The starting design is a nanobody of 113 residues, modelled against a mostly helical surface of a nucleotide modification associated domain-containing protein from Bacteroidota. Every structure and binding outcome described here is computed, not measured.

Target sequence: MTDKTLAQYRQIMVTCRQLFDQKNKDYGTSWRILRLPSITDQIYIKAQRIRTIQDKGSQMVGDDIASEFIGIINYSLMALIQIQLRNDTRLEIPLREVTEYYQKHSEVSQQLLSHKNHDYGEAWRVMRITSITDIILMKLLRIKRIEDNQGKTLVSEGIDAGYKDMINYSVFALILMMEQNQNQVNNQANNHEQNHERKNQKIEKL

Starting design: QVQLQESGGGLVQPGGSLRLSCAASGTIASMFLMGWYRQAPGKERELVASIFSDGSTNYAESVEGRFTISRDNVKNTLYLQMNSLKPEDTAMYYCRDFIINSWGQGTQVTVSS

Predicted structure:
Amino acid sequence: MTDKTLAQYRQIMVTCRQLFDQKNKDYGTSWRILRLPSITDQIYIKAQRIRTIQDKGSQMVGDDIASEFIGIINYSLMALIQIQLRNDTRLEIPLREVTEYYQKHSEVSQQLLSHKNHDYGEAWRVMRITSITDIILMKLLRIKRIEDNQGKTLVSEGIDAGYKDMINYSVFALILMMEQNQNQVNNQANNHEQNHERKNQKIEKL
Amino acid sequence: QVQLQESGGGLVQPGGSLRLSCAASGTIASMFLMGWYRQAPGKERELVASIFSDGSTNYAESVEGRFTISRDNVKNTLYLQMNSLKPEDTAMYYCRDFIINSWGQGTQVTVSS
Repeated sequence: MTDKTLAQYRQIMVTCRQLFDQKNKDYGTSWRILRLPSITDQIYIKAQRIRTIQDKGSQMVGDDIASEFIGIINYSLMALIQIQLRNDTRLEIPLREVTEYYQKHSEVSQQLLSHKNHDYGEAWRVMRITSITDIILMKLLRIKRIEDNQGKTLVSEGIDAGYKDMINYSVFALILMMEQNQNQVNNQANNHEQNHERKNQKIEKL
Repeated sequence: QVQLQESGGGLVQPGGSLRLSCAASGTIASMFLMGWYRQAPGKERELVASIFSDGSTNYAESVEGRFTISRDNVKNTLYLQMNSLKPEDTAMYYCRDFIINSWGQGTQVTVSS
């Protein structure tokens, strides 16, 4: 993983954790009542909202999807915690413990990305954000099928991998949103004047 | 809790300039994606500009080239530099944190001869 990508990933995950911690402070761990299918449905609703906004085609409403991707990350981490704690009956968990579980699952998801980037490079950087949304929807439909068919034995087989993938795809989408805006600004700016001033270093009066 | 407080509005002549500020208190992480909206009387609220924590920006077509959004991460403050103001820019301007969906109370900008 490049140093740039790692810094972007970490910046996004800090934001996600701080929001998660604030909600736990405000509401406790009331989300512990949620069964995995309920969490899957919440993520599905968010992914559908993203698709609906993308279908409008307006860049100015496109920024609203950022909060939905952050929500997908946090609900997916919440699902991983629920899988880990499947035999734990506590509804209220000390917030220090919950933060540790969150951080460990976040680190595992980051390590998974580092292994894939080592093997395949950063191929996701050429993806469309709309394609990322569709992949997340496809993974959600697979998870829902597993949940609907697991009346017999399997609790988490393949599902935890699906949540980790959705975390990483959501991070990719957020990185691409930031980079696409930066590319748009560079193309629209008078690049000769700004590049010339920065090259000459007379300009850092901003 | 994050609190957003706008300032810097006022009355200005066409062609003039104003600089709006939005002070954020509370959590720094909630400033991941920030924006300025405006609402003219009888119209819907519209996004004017947005900025990510890495400094990347987006602008409404109507203000591109005239307005500049910026941020000071040390002061947790968002700015909107408005140049070449037009009567059509007259509106209440609001600061928003997109991630927590938090809004300021607004600051009035009036562009009038």

Numbering is sequential along each chain and follows no antibody scheme. In CDR1, A29 rests on target Q18, L33 on target D63, and F32 on target I12, T15, I70 and M178. In CDR2, F52, D54 and S56 gather around target M178, while S50 and S53 hydrogen-bond to target D63 and Q11 respectively. In CDR3, R96 forms a salt bridge with target D64, F98 lies against target D63, and I99 meets target L19, A66, S67 and I70. Framework L47 touches target M60.

Each mutant is built from, and compared with, the best design so far, called the reference.

## Mutant 1: A29S

With A29S, interaction with the target is predicted to be essentially unaffected. Alanine leans on target Q18, whereas serine finds no lasting partner and the pose shifts. That small contact seems dispensable, and the starting design remains the reference.

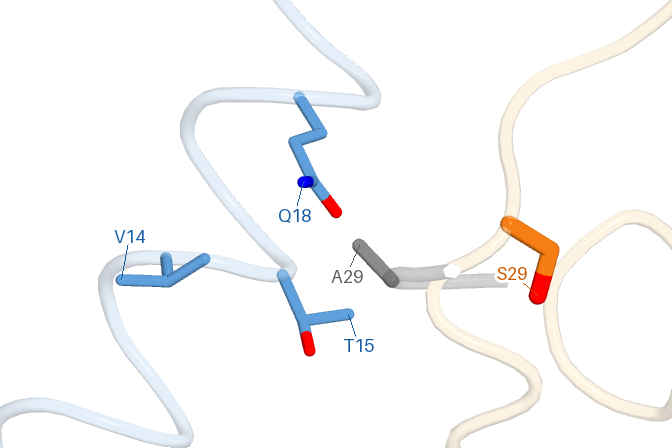
A29S is shown with the old side chain in gray, the new one in orange, and target V14, T15 and Q18 in blue. Dashes in these pictures mark polar contacts in a single prediction; the text goes by what most predictions agree on, which may be fewer bonds.

## Mutant 2: L33G

The predicted effect of L33G on binding is a large reduction. Leucine sits against target D63, and with glycine the nanobody cannot be placed reliably. Removing the side chain probably leaves a gap and may loosen the loop, so L33 stays.

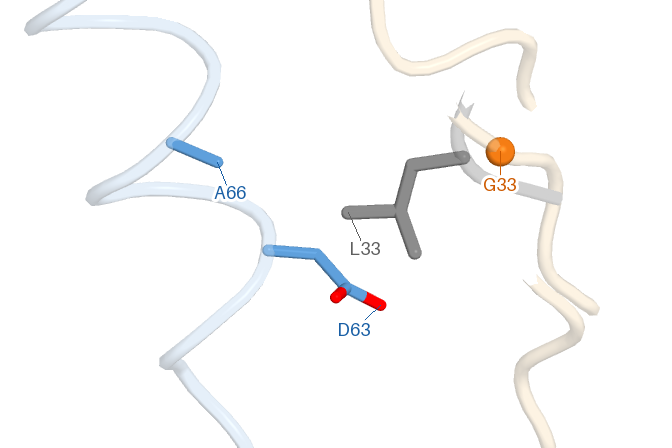
L33G is shown beside target D63 and A66.

## Mutant 3: I99F

I'd call I99F a heavy loser for predicted binding. Isoleucine fits among target L19, A66, S67 and I70, but the mutant yields no trustworthy pose. Both side chains are hydrophobic, which suggests that the ring's size or shape is the problem. I99 is retained.

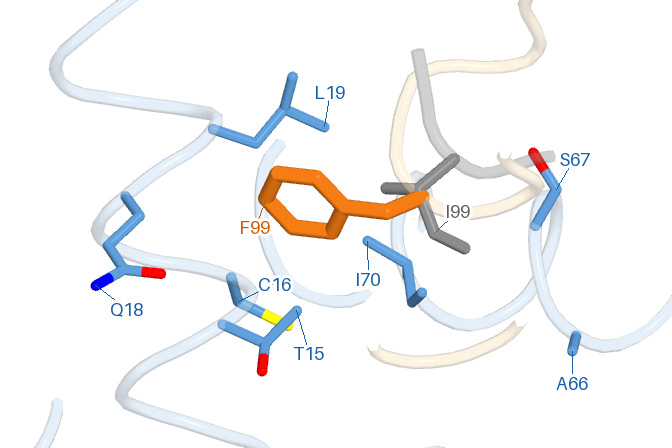
I99F is shown among target residues including L19, A66, S67 and I70.

## Mutant 4: N58I

Modelled engagement of the target wanes sharply with N58I. Asparagine only grazes target Q59, D63, N181 and Q184, yet isoleucine leaves the binding mode uncertain. Such faint contacts hardly explain the size of the loss, though a nonpolar group may suit these polar neighbours poorly. The replacement is dropped.

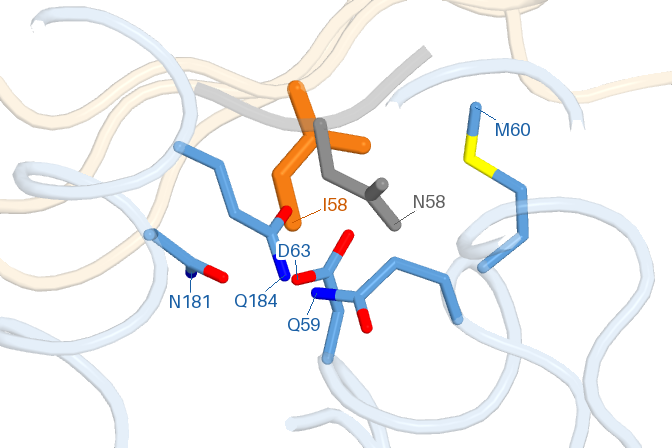
N58I is shown with target Q59, M60, D63, N181 and Q184.

## Mutant 5: D54N

The D54N mutant looks like an improvement in the prediction. Both side chains lie against target M178, and elsewhere binder I99 loses touch with target A66, so the contacts do not explain the gain. Perhaps a neutral amide is easier than a charged carboxylate to bury beside methionine. This mutant becomes the reference.

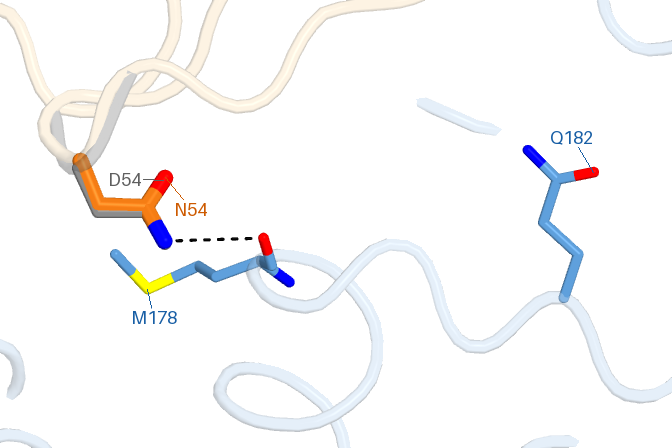
D54N is shown next to target M178 and Q182.

## Mutant 6: N54I and R96E

With N54I and R96E together, interaction is expected to be strongly disfavoured. In the reference, N54 touches target M178 and R96 pairs with target D64; the mutant has no dependable pose. Glutamate would face a like charge, a plausible cause, but neither replacement is tested alone. Both are discarded.

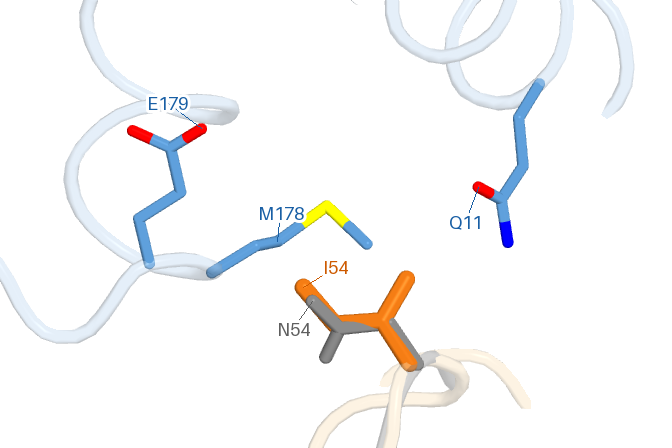
N54I is shown near target Q11, M178 and E179, with the mutant laid onto the earlier design's pose.

## Mutant 7: F52L

Judged against the reference, F52L brings a large reduction in computed binding. Phenylalanine covers target M177 and M178, while leucine gives no convincing placement. Methionines often pack well against aromatic rings, and the smaller leucine probably cannot supply the same surface. F52 stays.

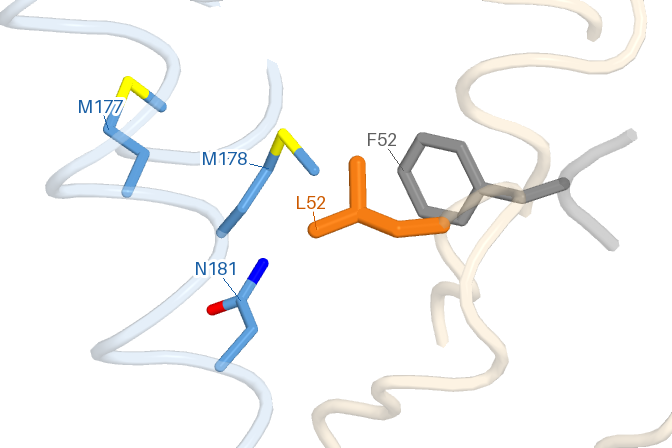
F52L is shown with target M177, M178 and N181.

## Mutant 8: L33K and I99Y

I'd call the pairing of L33K and I99Y a loser for predicted binding, by a wide margin. The nanobody adopts a different pose. At position 33, packing against target D63 gives way to a backbone hydrogen bond with it. Y99 touches target S67 and I70, as isoleucine does in the reference, and also L19.

Plausible contacts evidently do not guarantee a better design. The loss agrees with I99F in suggesting that a ring fits poorly here, though lysine may share the blame. Neither replacement is kept.

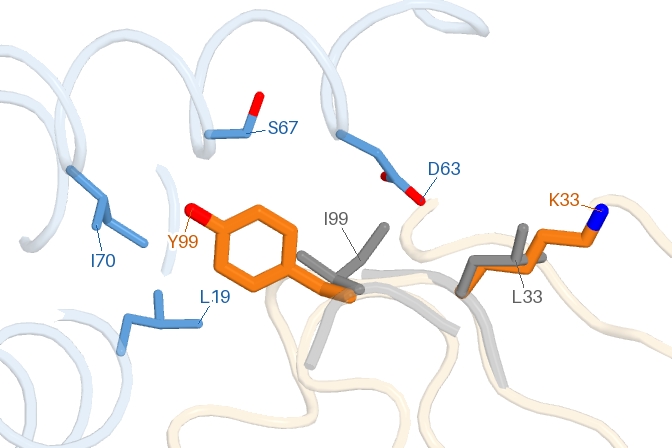
L33K and I99Y are shown with target L19, D63, S67 and I70, with the old binder laid onto the new pose.

## Mutant 9: N58R

Predicted engagement intensifies with N58R. Where asparagine merely brushes target Q59 and D63, arginine forms a salt bridge with D63 and lies against target M60 and N181. Binder L47 also reaches target D63, and binder T57 gains a backbone hydrogen bond to target N181. A long, positive side chain seems well matched to this acidic spot, and N58R joins D54N in the reference.

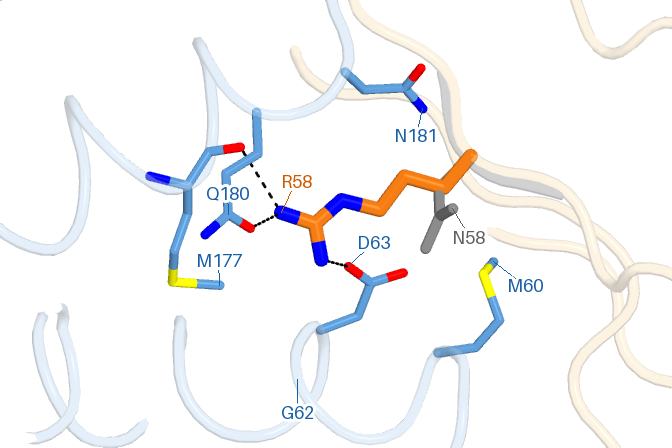
N58R is shown with target residues including M60, D63 and N181, with the old binder laid onto the new pose.

## Mutant 10: S30N

The S30N mutant looks like a wash for modelled binding. Serine skims target T15, while asparagine hydrogen-bonds to target Q18. The pose shifts and binder Q1 bonds to target D26, but L47 loses target D63, and T57 and R58 lose their contacts with target N181. Gains and losses may cancel, and S30 stays.

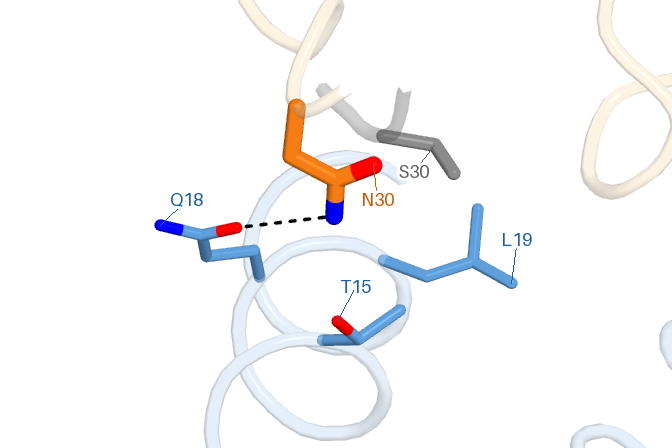
S30N is shown beside target T15, Q18 and L19.

## Mutant 11: S53I and I100F

With S53I and I100F together, interaction is predicted to be favoured. S53, which in this reference only grazes target M178, becomes an isoleucine resting on target Q11. I100 scarcely reaches target L19, whereas phenylalanine spreads across target Q18, L19 and Q22.

Elsewhere, binder Q1 and N54 gain hydrogen bonds to target Q22 and the M178 backbone respectively, and I99 meets target T15. Binder L47 loses target D63, and T57 its bond to target N181. The larger nonpolar groups probably cover underused surface, but the credit cannot be divided. Both enter the reference.

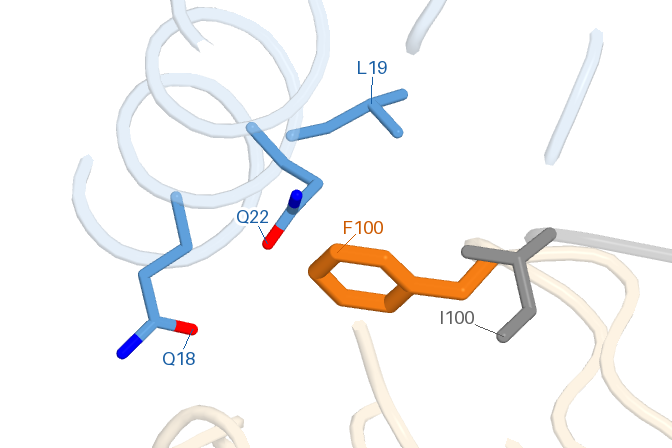
I100F is shown with target Q18, L19 and Q22.

## Mutant 12: I28V

The computed effect of I28V on binding is about neutral. Isoleucine has only a glancing contact with target Q18 and valine has no steady one, so trimming this position probably costs little. Binder R58 gains a hydrogen bond to target Q180 without evident benefit, and the reference stands.

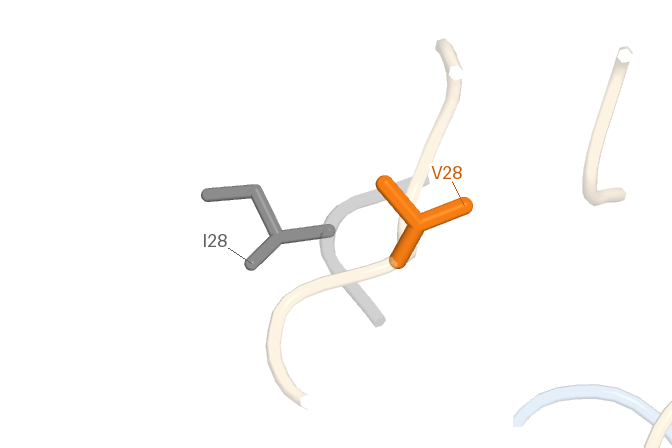
I28V is shown with no target residue close enough to be drawn.

## Mutant 13: S56R

I'd call S56R neutral for predicted binding. Serine hydrogen-bonds to the backbone of target M178; arginine bonds to that of M177 instead and lies along target M178 and Q180. The added packing may only repay the cost of ordering a flexible side chain. S56 is retained.

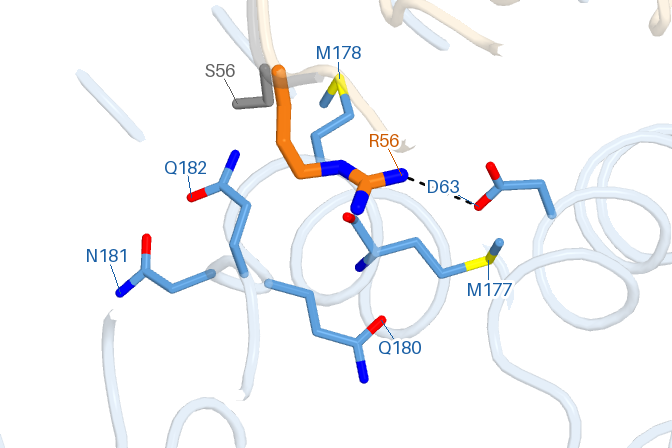
S56R is shown among target residues including M177, M178 and Q180.

## Mutant 14: T57W

With T57W, modelled engagement persists almost unchanged. Threonine lightly touches target N181 and Q182, while tryptophan reaches target V185. Packing at this edge of the site appears to add little, so the replacement is not carried forward.

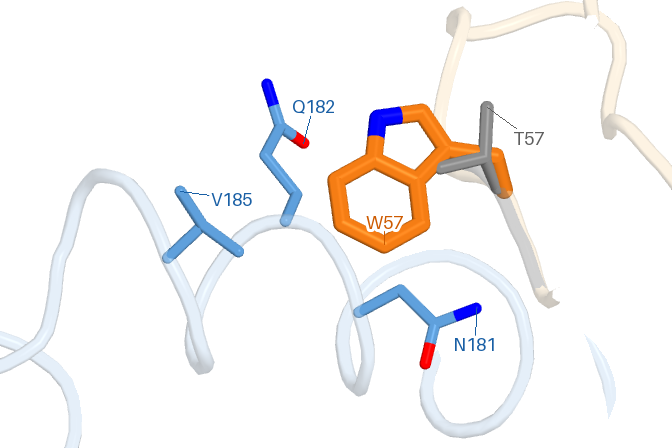
T57W is shown with target N181, Q182 and V185.

## Mutant 15: Y59S

In the prediction, the Y59S mutant looks like a wash. Tyrosine hardly meets target Q182, and serine makes no persistent contact. This ring seems to carry little of the interface, and the reference is unchanged.

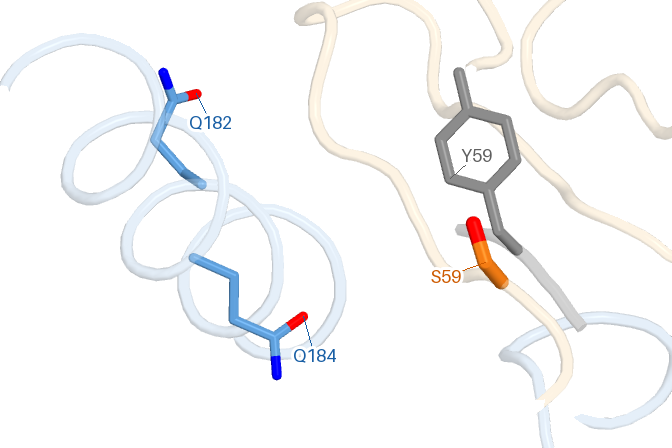
Y59S is shown near target Q182 and Q184.

## Mutant 16: R58W

With R58W, interaction is expected to be disfavoured. In the reference, arginine contacts target D63 and N181, forms the salt bridge with D63 and hydrogen-bonds to the backbone of target M177. Tryptophan instead leans on target Q59 in a shifted pose.

Binder S56 gains packing and a hydrogen bond with target Q182, but N54 loses its bond to target M178 and I99 leaves target S67. Together with N58I, this suggests that position 58 benefits from charge and hydrogen bonding more than from hydrophobic bulk. R58 stays.

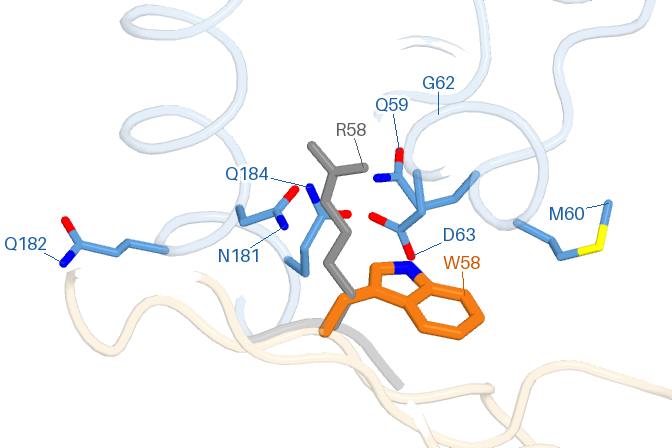
R58W is shown with target residues including Q59, D63, N181 and Q182.

## The resulting design

The best design carries S53I, D54N, N58R and I100F. It is predicted to bind far better than the starting design, and its interface is modelled with confidence.

Final sequence: QVQLQESGGGLVQPGGSLRLSCAASGTIASMFLMGWYRQAPGKERELVASIFINGSTRYAESVEGRFTISRDNVKNTLYLQMNSLKPEDTAMYYCRDFIFNSWGQGTQVTVSS

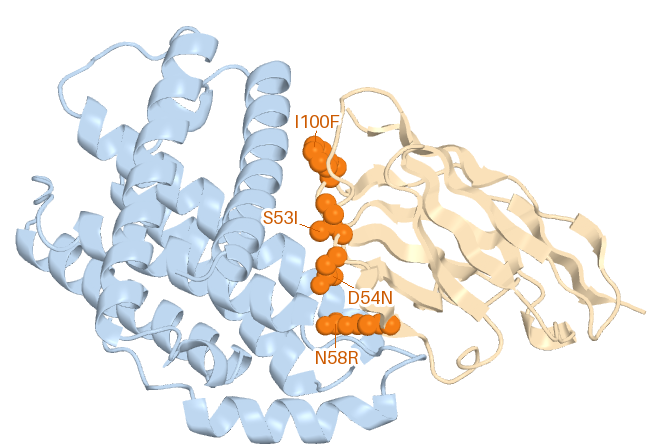
The whole final complex is shown with the target in pale blue, the binder in pale orange, and side chains that differ from the start as orange spheres.

## What this target wants

At the target's acidic D63 and D64, the predictions favour positive partners, binder R58 and R96, with L33, S50 and F98 also gathered around D63. At target M177 and M178, they favour an aromatic ring at binder position 52 and a neutral amide at 54. Along the target helix from Q11 to Q22, they favour nonpolar cover from binder F32 and I99, plus I53 and F100, whose benefit is seen only as a pair.

The replacements tried at binder positions 28, 29, 30, 56, 57 and 59 make little predicted difference. The models argue against glycine at 33, leucine at 52, isoleucine or tryptophan at 58, and phenylalanine at 99. They also disfavour N54I with R96E and L33K with I99Y, where the individual contributions remain unresolved.